An aspartate sits near the end of a helix in the DprA winged helix domain-containing protein from an Acidobacteriota bacterium, its negative charge bordering a hydrophobic patch. This protein is our target, and the binder is an antibody Fv.

Target sequence: MPPEADVMRRPQANFDALLQRIRTDYVETPGLRLTLAQAQRLWDLDRNACLVVLAALVDDHFLRREPDGRYVRAESSAASGSVA

Starting design: VH: QVQLLESGGKLVKPGGSLRLSCAASGFTFSSSSMIWIRQAPGKGLEWISYISSMANKKIYADSLMGRFTISRDNAKNSLYLQMNSLRTEDTAVYYCARKQFGFDPNSLTKPSFLHWGQGTLVTVSS VL: DIVMTQSPLSLPVTPGEPASISCRSSQSLLFVDDLTKFEWYLQKPGQSPQLLIYLASNRESGVPDRFSGSGSGTDFTLKISRVEAEDAGVYYCMQHLQTPYTFGGGTKVEIK

All structures, and all verdicts on whether binding rises, falls or holds, are computed rather than measured. Binder residues are marked heavy or light, and numbering runs sequentially along each chain instead of following an antibody scheme.

## Trial 1: Tryptophan in CDR-H2

Problem: Does heavy S53W sacrifice binding strength?

Solution: No, predicted strength is preserved. Neither the starting design nor this bulkier variant can be placed reliably on the target, so contacts offer no explanation. The start remains the running best.

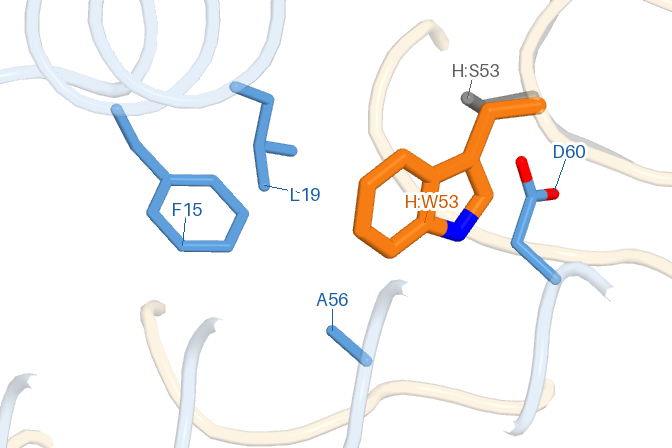
Heavy S53W, with the old binder overlaid on the new pose, shows the old side chain in gray, the new in orange, and target F15, L19, A56 and D60 in blue. Each close-up shows one of several predicted models, with close polar atoms joined by dashes; the text follows the consensus of the predictions, so the two can differ.

## Trial 2: Lysine and asparagine

Problem: Heavy S33K/F101N: keep or toss, binding-wise?

Solution: Toss; predicted binding worsens. The pose remains uncertain, and either the added charge or the lost aromatic ring could be responsible.

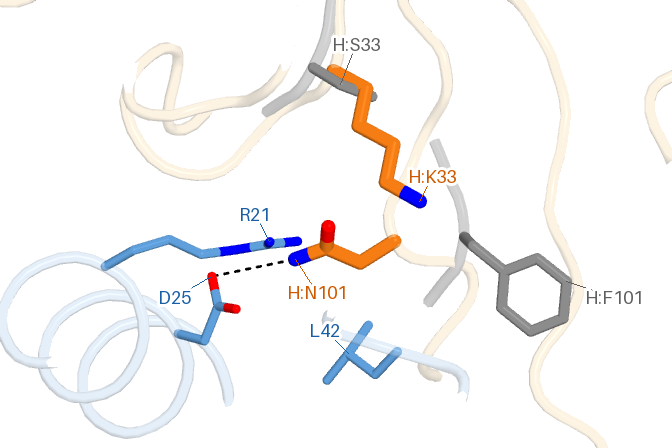
Heavy S33K/F101N with target R21, D25 and L42, the old binder overlaid on the new pose.

## Trial 3: A hydroxyl in CDR-H3

Problem: Does heavy F101Y weaken the interaction between binder and target?

Solution: No, the modelled interaction tightens, giving a new running best. A well-defined pose emerges, with heavy Y101 resting against target F15, V52, A55, A56 and D59 and hydrogen bonding to D59. Tyrosine plausibly suits this boundary by offering a ring to the hydrophobic patch and a hydroxyl to the aspartate.

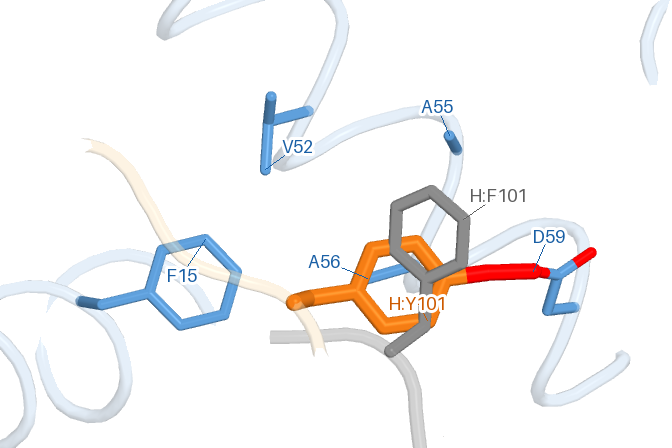
Heavy F101Y with target F15, V52, A55, A56 and D59.

## Trial 4: Two serines

Problem: Does heavy S52Y/S107K sacrifice binding strength?

Solution: Yes, predicted strength falls sharply, and the pose becomes uncertain. Heavy S52 sits against target D60, while the heavy S107 backbone hydrogen bonds to target N48. A larger side chain may crowd either spot, and both serines stay.

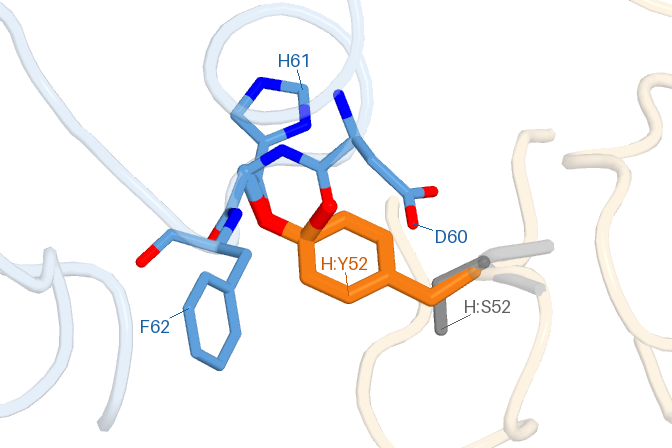
Heavy S52Y with target D60, H61 and F62.

## Trial 5: Both CDR1 loops

Problem: Heavy S33D with light F31Y: keep or toss?

Solution: Toss; computed binding is far worse, with no dependable pose. In the running best, heavy S33 grazes target D60 and light F31 lies against target A55, V58 and R65. An acid beside D60 could be repelled, though this trial cannot separate the mutations.

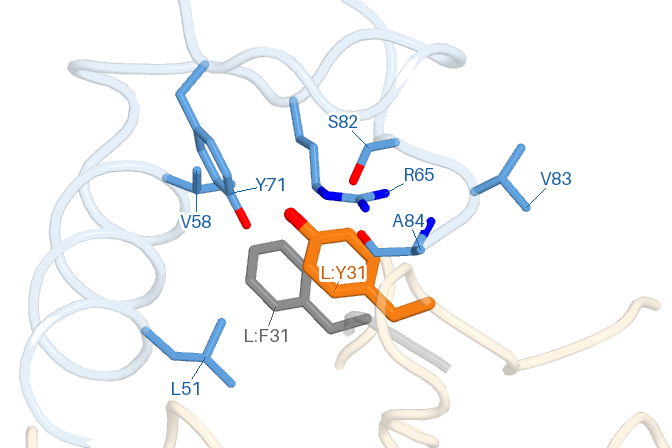
Light F31Y, overlaid on the earlier pose, with target L51, V58, R65 and Y71.

## Trial 6: Threonine in CDR-H2

Problem: Does heavy I59T weaken the interaction?

Solution: No, the predicted interaction is essentially unaffected, so isoleucine stays. Its glancing contact with target H61 disappears, as do heavy Y101's contact with A55 and heavy S107's bond to N48. None appears essential.

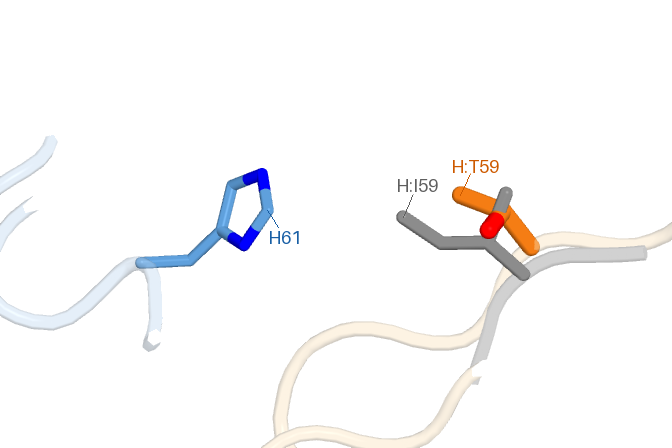
Heavy I59T with target H61.

## Trial 7: A hydroxyl in CDR-L1

Problem: Does light F31Y alone sacrifice binding strength?

Solution: No, modelled strength holds, and the running best stands. Tyrosine retains the contact with target A55 but loses V58 and R65, and heavy S107 again releases N48. This implicates heavy S33D, alone or in combination, in trial 5.

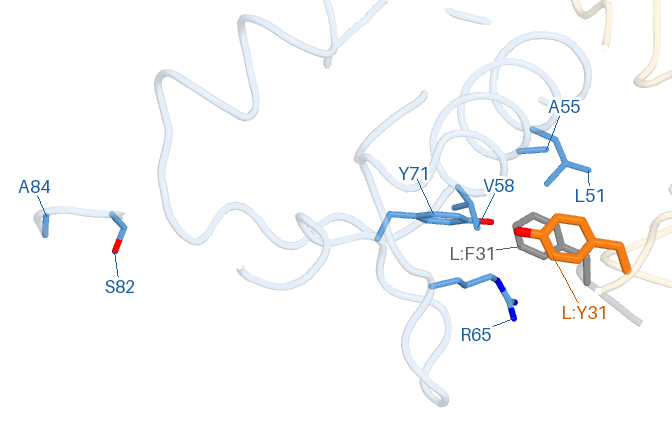
Light F31Y with target L51, A55, V58 and R65.

## Trial 8: Leucine in CDR-L1

Problem: Light S28L: keep or toss?

Solution: Either; predicted binding is unaffected, and serine stays. Neither residue consistently reaches the target. The pose moves and heavy S107 loses its N48 bond, again without apparent cost.

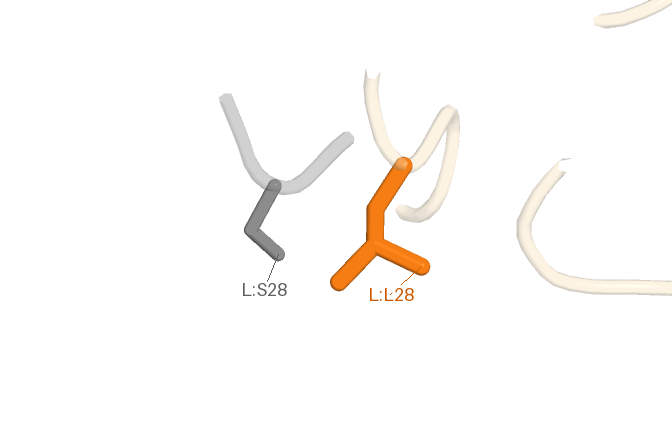
Light S28L, with no target residue near enough to draw.

## Trial 9: Isoleucine and glutamate

Problem: Does heavy K110I with light D34E weaken the interaction?

Solution: No, the computed interaction tightens, and both carry forward. Neither original residue has a lasting target contact. In an adjusted pose, light E34 lies against target L51 and takes over a salt bridge to R47 from light D33, while heavy I110 brushes V52 and heavy S107 releases N48. Glutamate's extra reach may help, but either mutation could contribute.

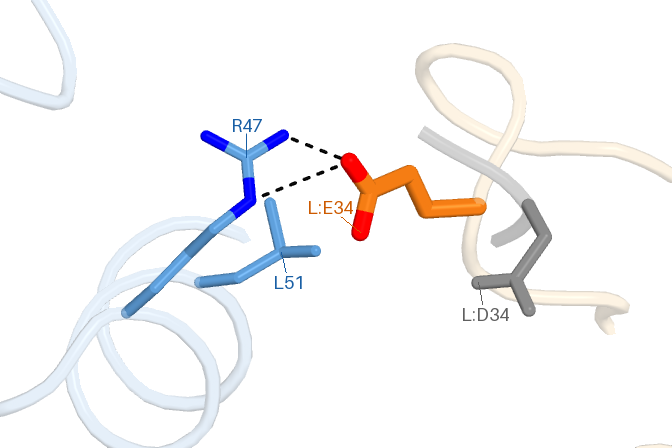
Light D34E with target R47 and L51.

## Trial 10: Across CDR-H2 and CDR-H3

Problem: Does heavy M54R/K57V/Q100F sacrifice binding strength?

Solution: No, expected strength is preserved, and none carries forward. Unlike methionine, heavy R54 hydrogen bonds to target Q20, but it also approaches positively charged R23. Heavy V57 retains the H61 contact, and heavy F100 trades a hydrogen bond to Q12 for packing. As the pose moves, heavy Y101 meets V52 and heavy I110 meets N48. Gains and costs may cancel.

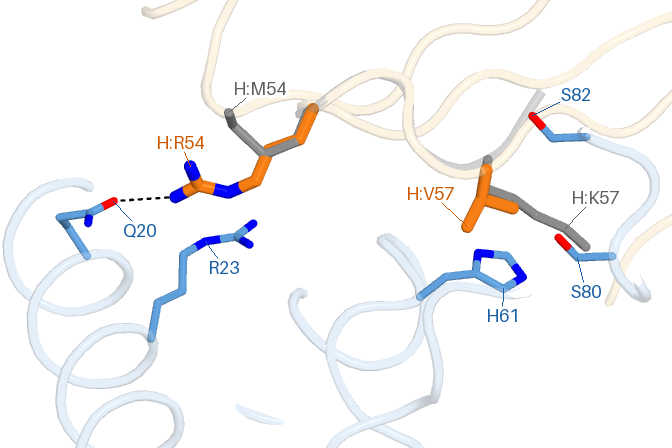
Heavy M54R/K57V with target Q20, R23 and H61.

## Trial 11: Isoleucine in CDR-H1

Problem: Heavy T28I: keep or toss?

Solution: Either; modelled binding is about the same, so threonine stays. The pose adjusts, and a hydrogen bond to target D16 gives way to packing against D16 and Q20, apparently an even trade.

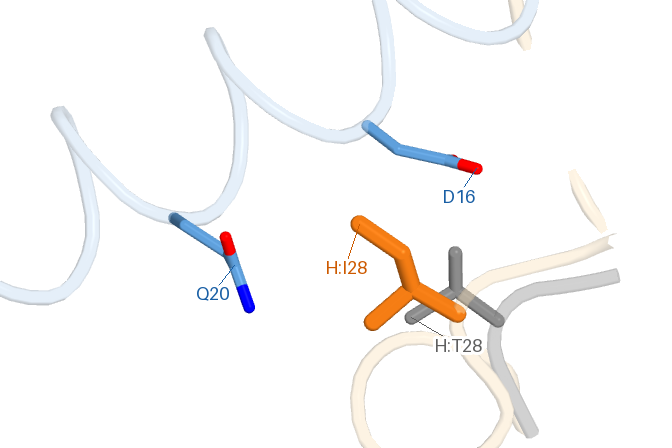
Heavy T28I with target D16 and Q20.

## Trial 12: Aspartate, threonine and histidine

Problem: Does heavy N56D/K58T/Y101H weaken the interaction?

Solution: Yes, it weakens the predicted interaction and is dropped. In an altered pose, heavy H101 still meets target F15, A56 and D59, but loses the hydrogen bond to D59 and the backbone bond to Q12. Heavy position 56 merely skims S76 and S77 instead of H61, and heavy position 58 stays out of contact. The shorter histidine is the likeliest cause, though it is not isolated.

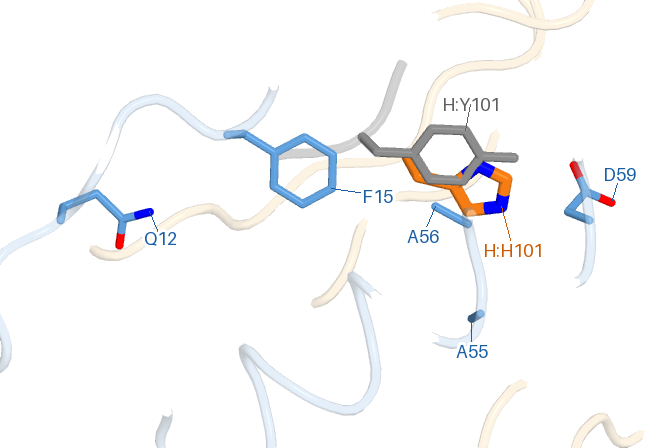
Heavy Y101H with target Q12, F15, A55, A56 and D59.

## Trial 13: Leucine and arginine

Problem: Does heavy S31L/M54R sacrifice binding strength?

Solution: No, predicted strength improves, and both join the running best. Heavy L31 leans on target D16, where serine only grazes R23. Heavy R54 gains contact with F62 and a hydrogen bond to the H61 backbone, while heavy S53 bonds to R23 in the shifted pose. Together these may outweigh arginine's repulsion from target R23 and R73.

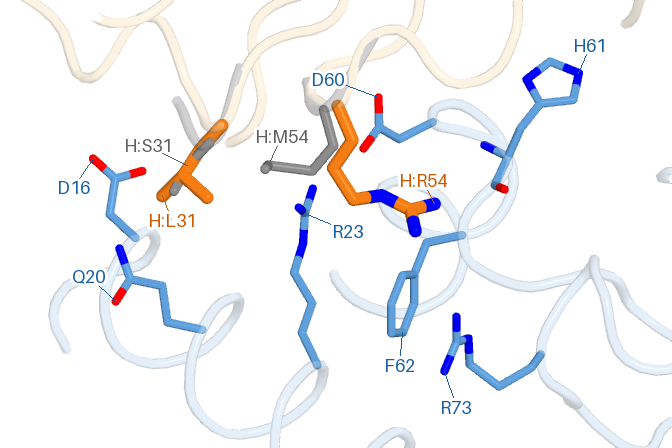
Heavy S31L/M54R with target D16, R23, H61, F62 and R73.

## Trial 14: Two acids and a ring

Problem: Heavy N56D/Q100F/P105D: keep or toss?

Solution: Keep; computed binding improves. Heavy F100 rests on target Q12, which glutamine no longer holds in the running best. Heavy D56 exchanges a hydrogen bond to E75 for a faint touch on A78, and heavy position 105 remains unengaged. Elsewhere, heavy Y101 gains A55 and heavy I110 loses V52. The new ring may help, but no mutation earns sole credit.

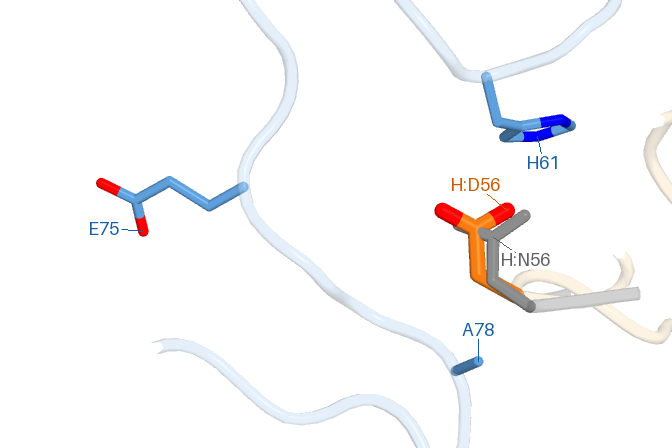
Heavy N56D with target H61, E75 and A78.

## Trial 15: One base for another

Problem: Does heavy K57R weaken the interaction?

Solution: No, the modelled interaction is essentially unaffected, and lysine stays. Both residues lie against target H61, as valine does in trial 10, suggesting that this contact needs no particular charge.

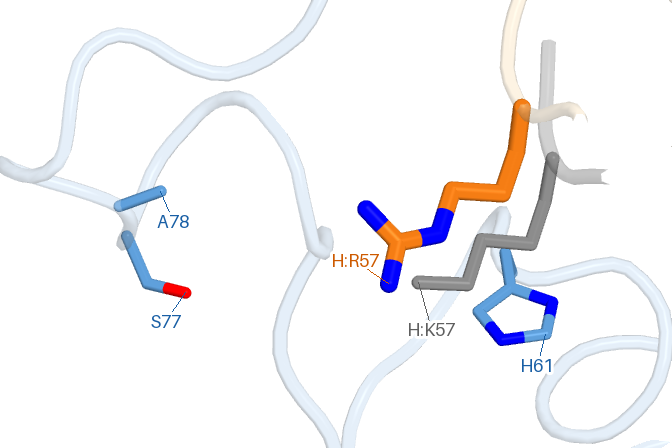
Heavy K57R with target H61, S77 and A78.

## Trial 16: Replacing a proline

Problem: Does heavy P111I sacrifice binding strength?

Solution: No, predicted strength improves, making this the running best. Proline has no persistent contact, and isoleucine only brushes target V52. However, the pose changes: heavy F103 and heavy I110 settle against N48 and the heavy L108 backbone bonds to it, while light L35 leaves L51. Removing proline's backbone constraint may let CDR-H3 fit better.

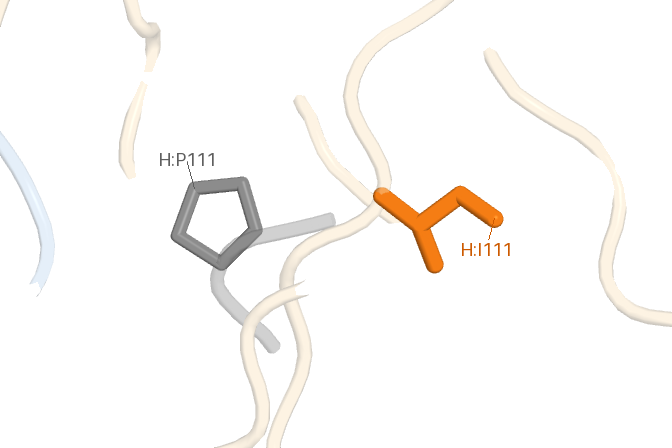
Heavy P111I, the old binder overlaid on the new pose, with no target residue near enough to draw.

## Trial 17: Two aspartates

Problem: Heavy D56N/D105E: keep or toss?

Solution: Either; predicted binding is unaffected, so the running best stands. Neither aspartate holds the target, and their replacements only skim target V83 and N14, respectively. Heavy R54 loses its packing against R23. Aspartate seems optional at both positions.

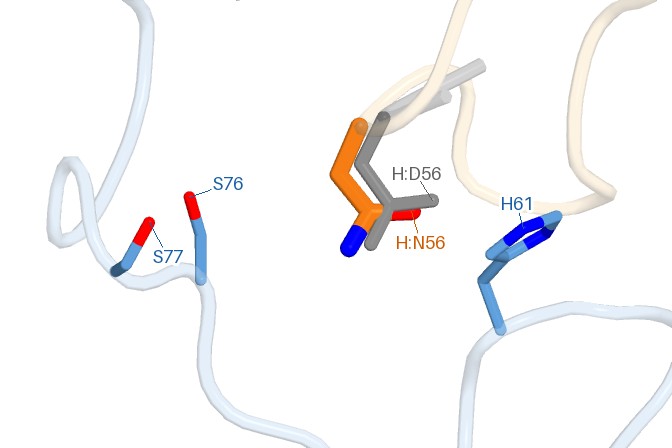
Heavy D56N with target H61, S76 and S77.

## What this target wants

The overall best comes from trial 16 and is predicted to bind far better than the start, with a confidently modelled interface. It carries heavy S31L/M54R/N56D/Q100F/F101Y/P105D/K110I/P111I and light D34E.

Final design: VH: QVQLLESGGKLVKPGGSLRLSCAASGFTFSLSSMIWIRQAPGKGLEWISYISSRADKKIYADSLMGRFTISRDNAKNSLYLQMNSLRTEDTAVYYCARKFYGFDDNSLTIISFLHWGQGTLVTVSS VL: DIVMTQSPLSLPVTPGEPASISCRSSQSLLFVDELTKFEWYLQKPGQSPQLLIYLASNRESGVPDRFSGSGSGTDFTLKISRVEAEDAGVYYCMQHLQTPYTFGGGTKVEIK

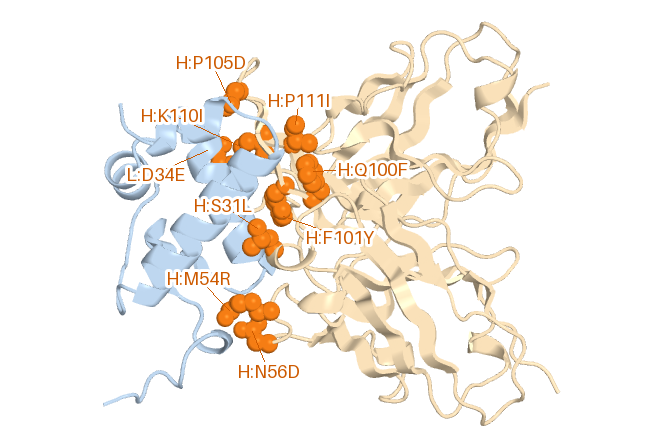
The final complex, with the target pale blue, the binder pale orange and side chains that differ from the start as orange spheres.

The predictions favor tyrosine at heavy 101, covering target F15, V52, A55 and A56 while hydrogen bonding to D59. Heavy K99 and light K37 add salt bridges to that same aspartate. Nearby, hydrophobic heavy F103 and heavy I110 cover target N48 and V52, apparently helped by isoleucine in place of proline at heavy 111.

Around this core, the models favor an aromatic ring at light 31 and acids at light 33 and 34, facing target R65 and R47. Small polar heavy S52 and S53 meet target D60. Heavy L31, R54 and F100 extend the packing, though, like light E34 and heavy I110, they are tested only in combinations.

The warnings also come from combined mutations, so they are tentative. The predictions argue against charge at heavy 33, bulk at heavy 52, and shorter polar residues at heavy 101, where a ring and a hydroxyl together appear to suit the target best.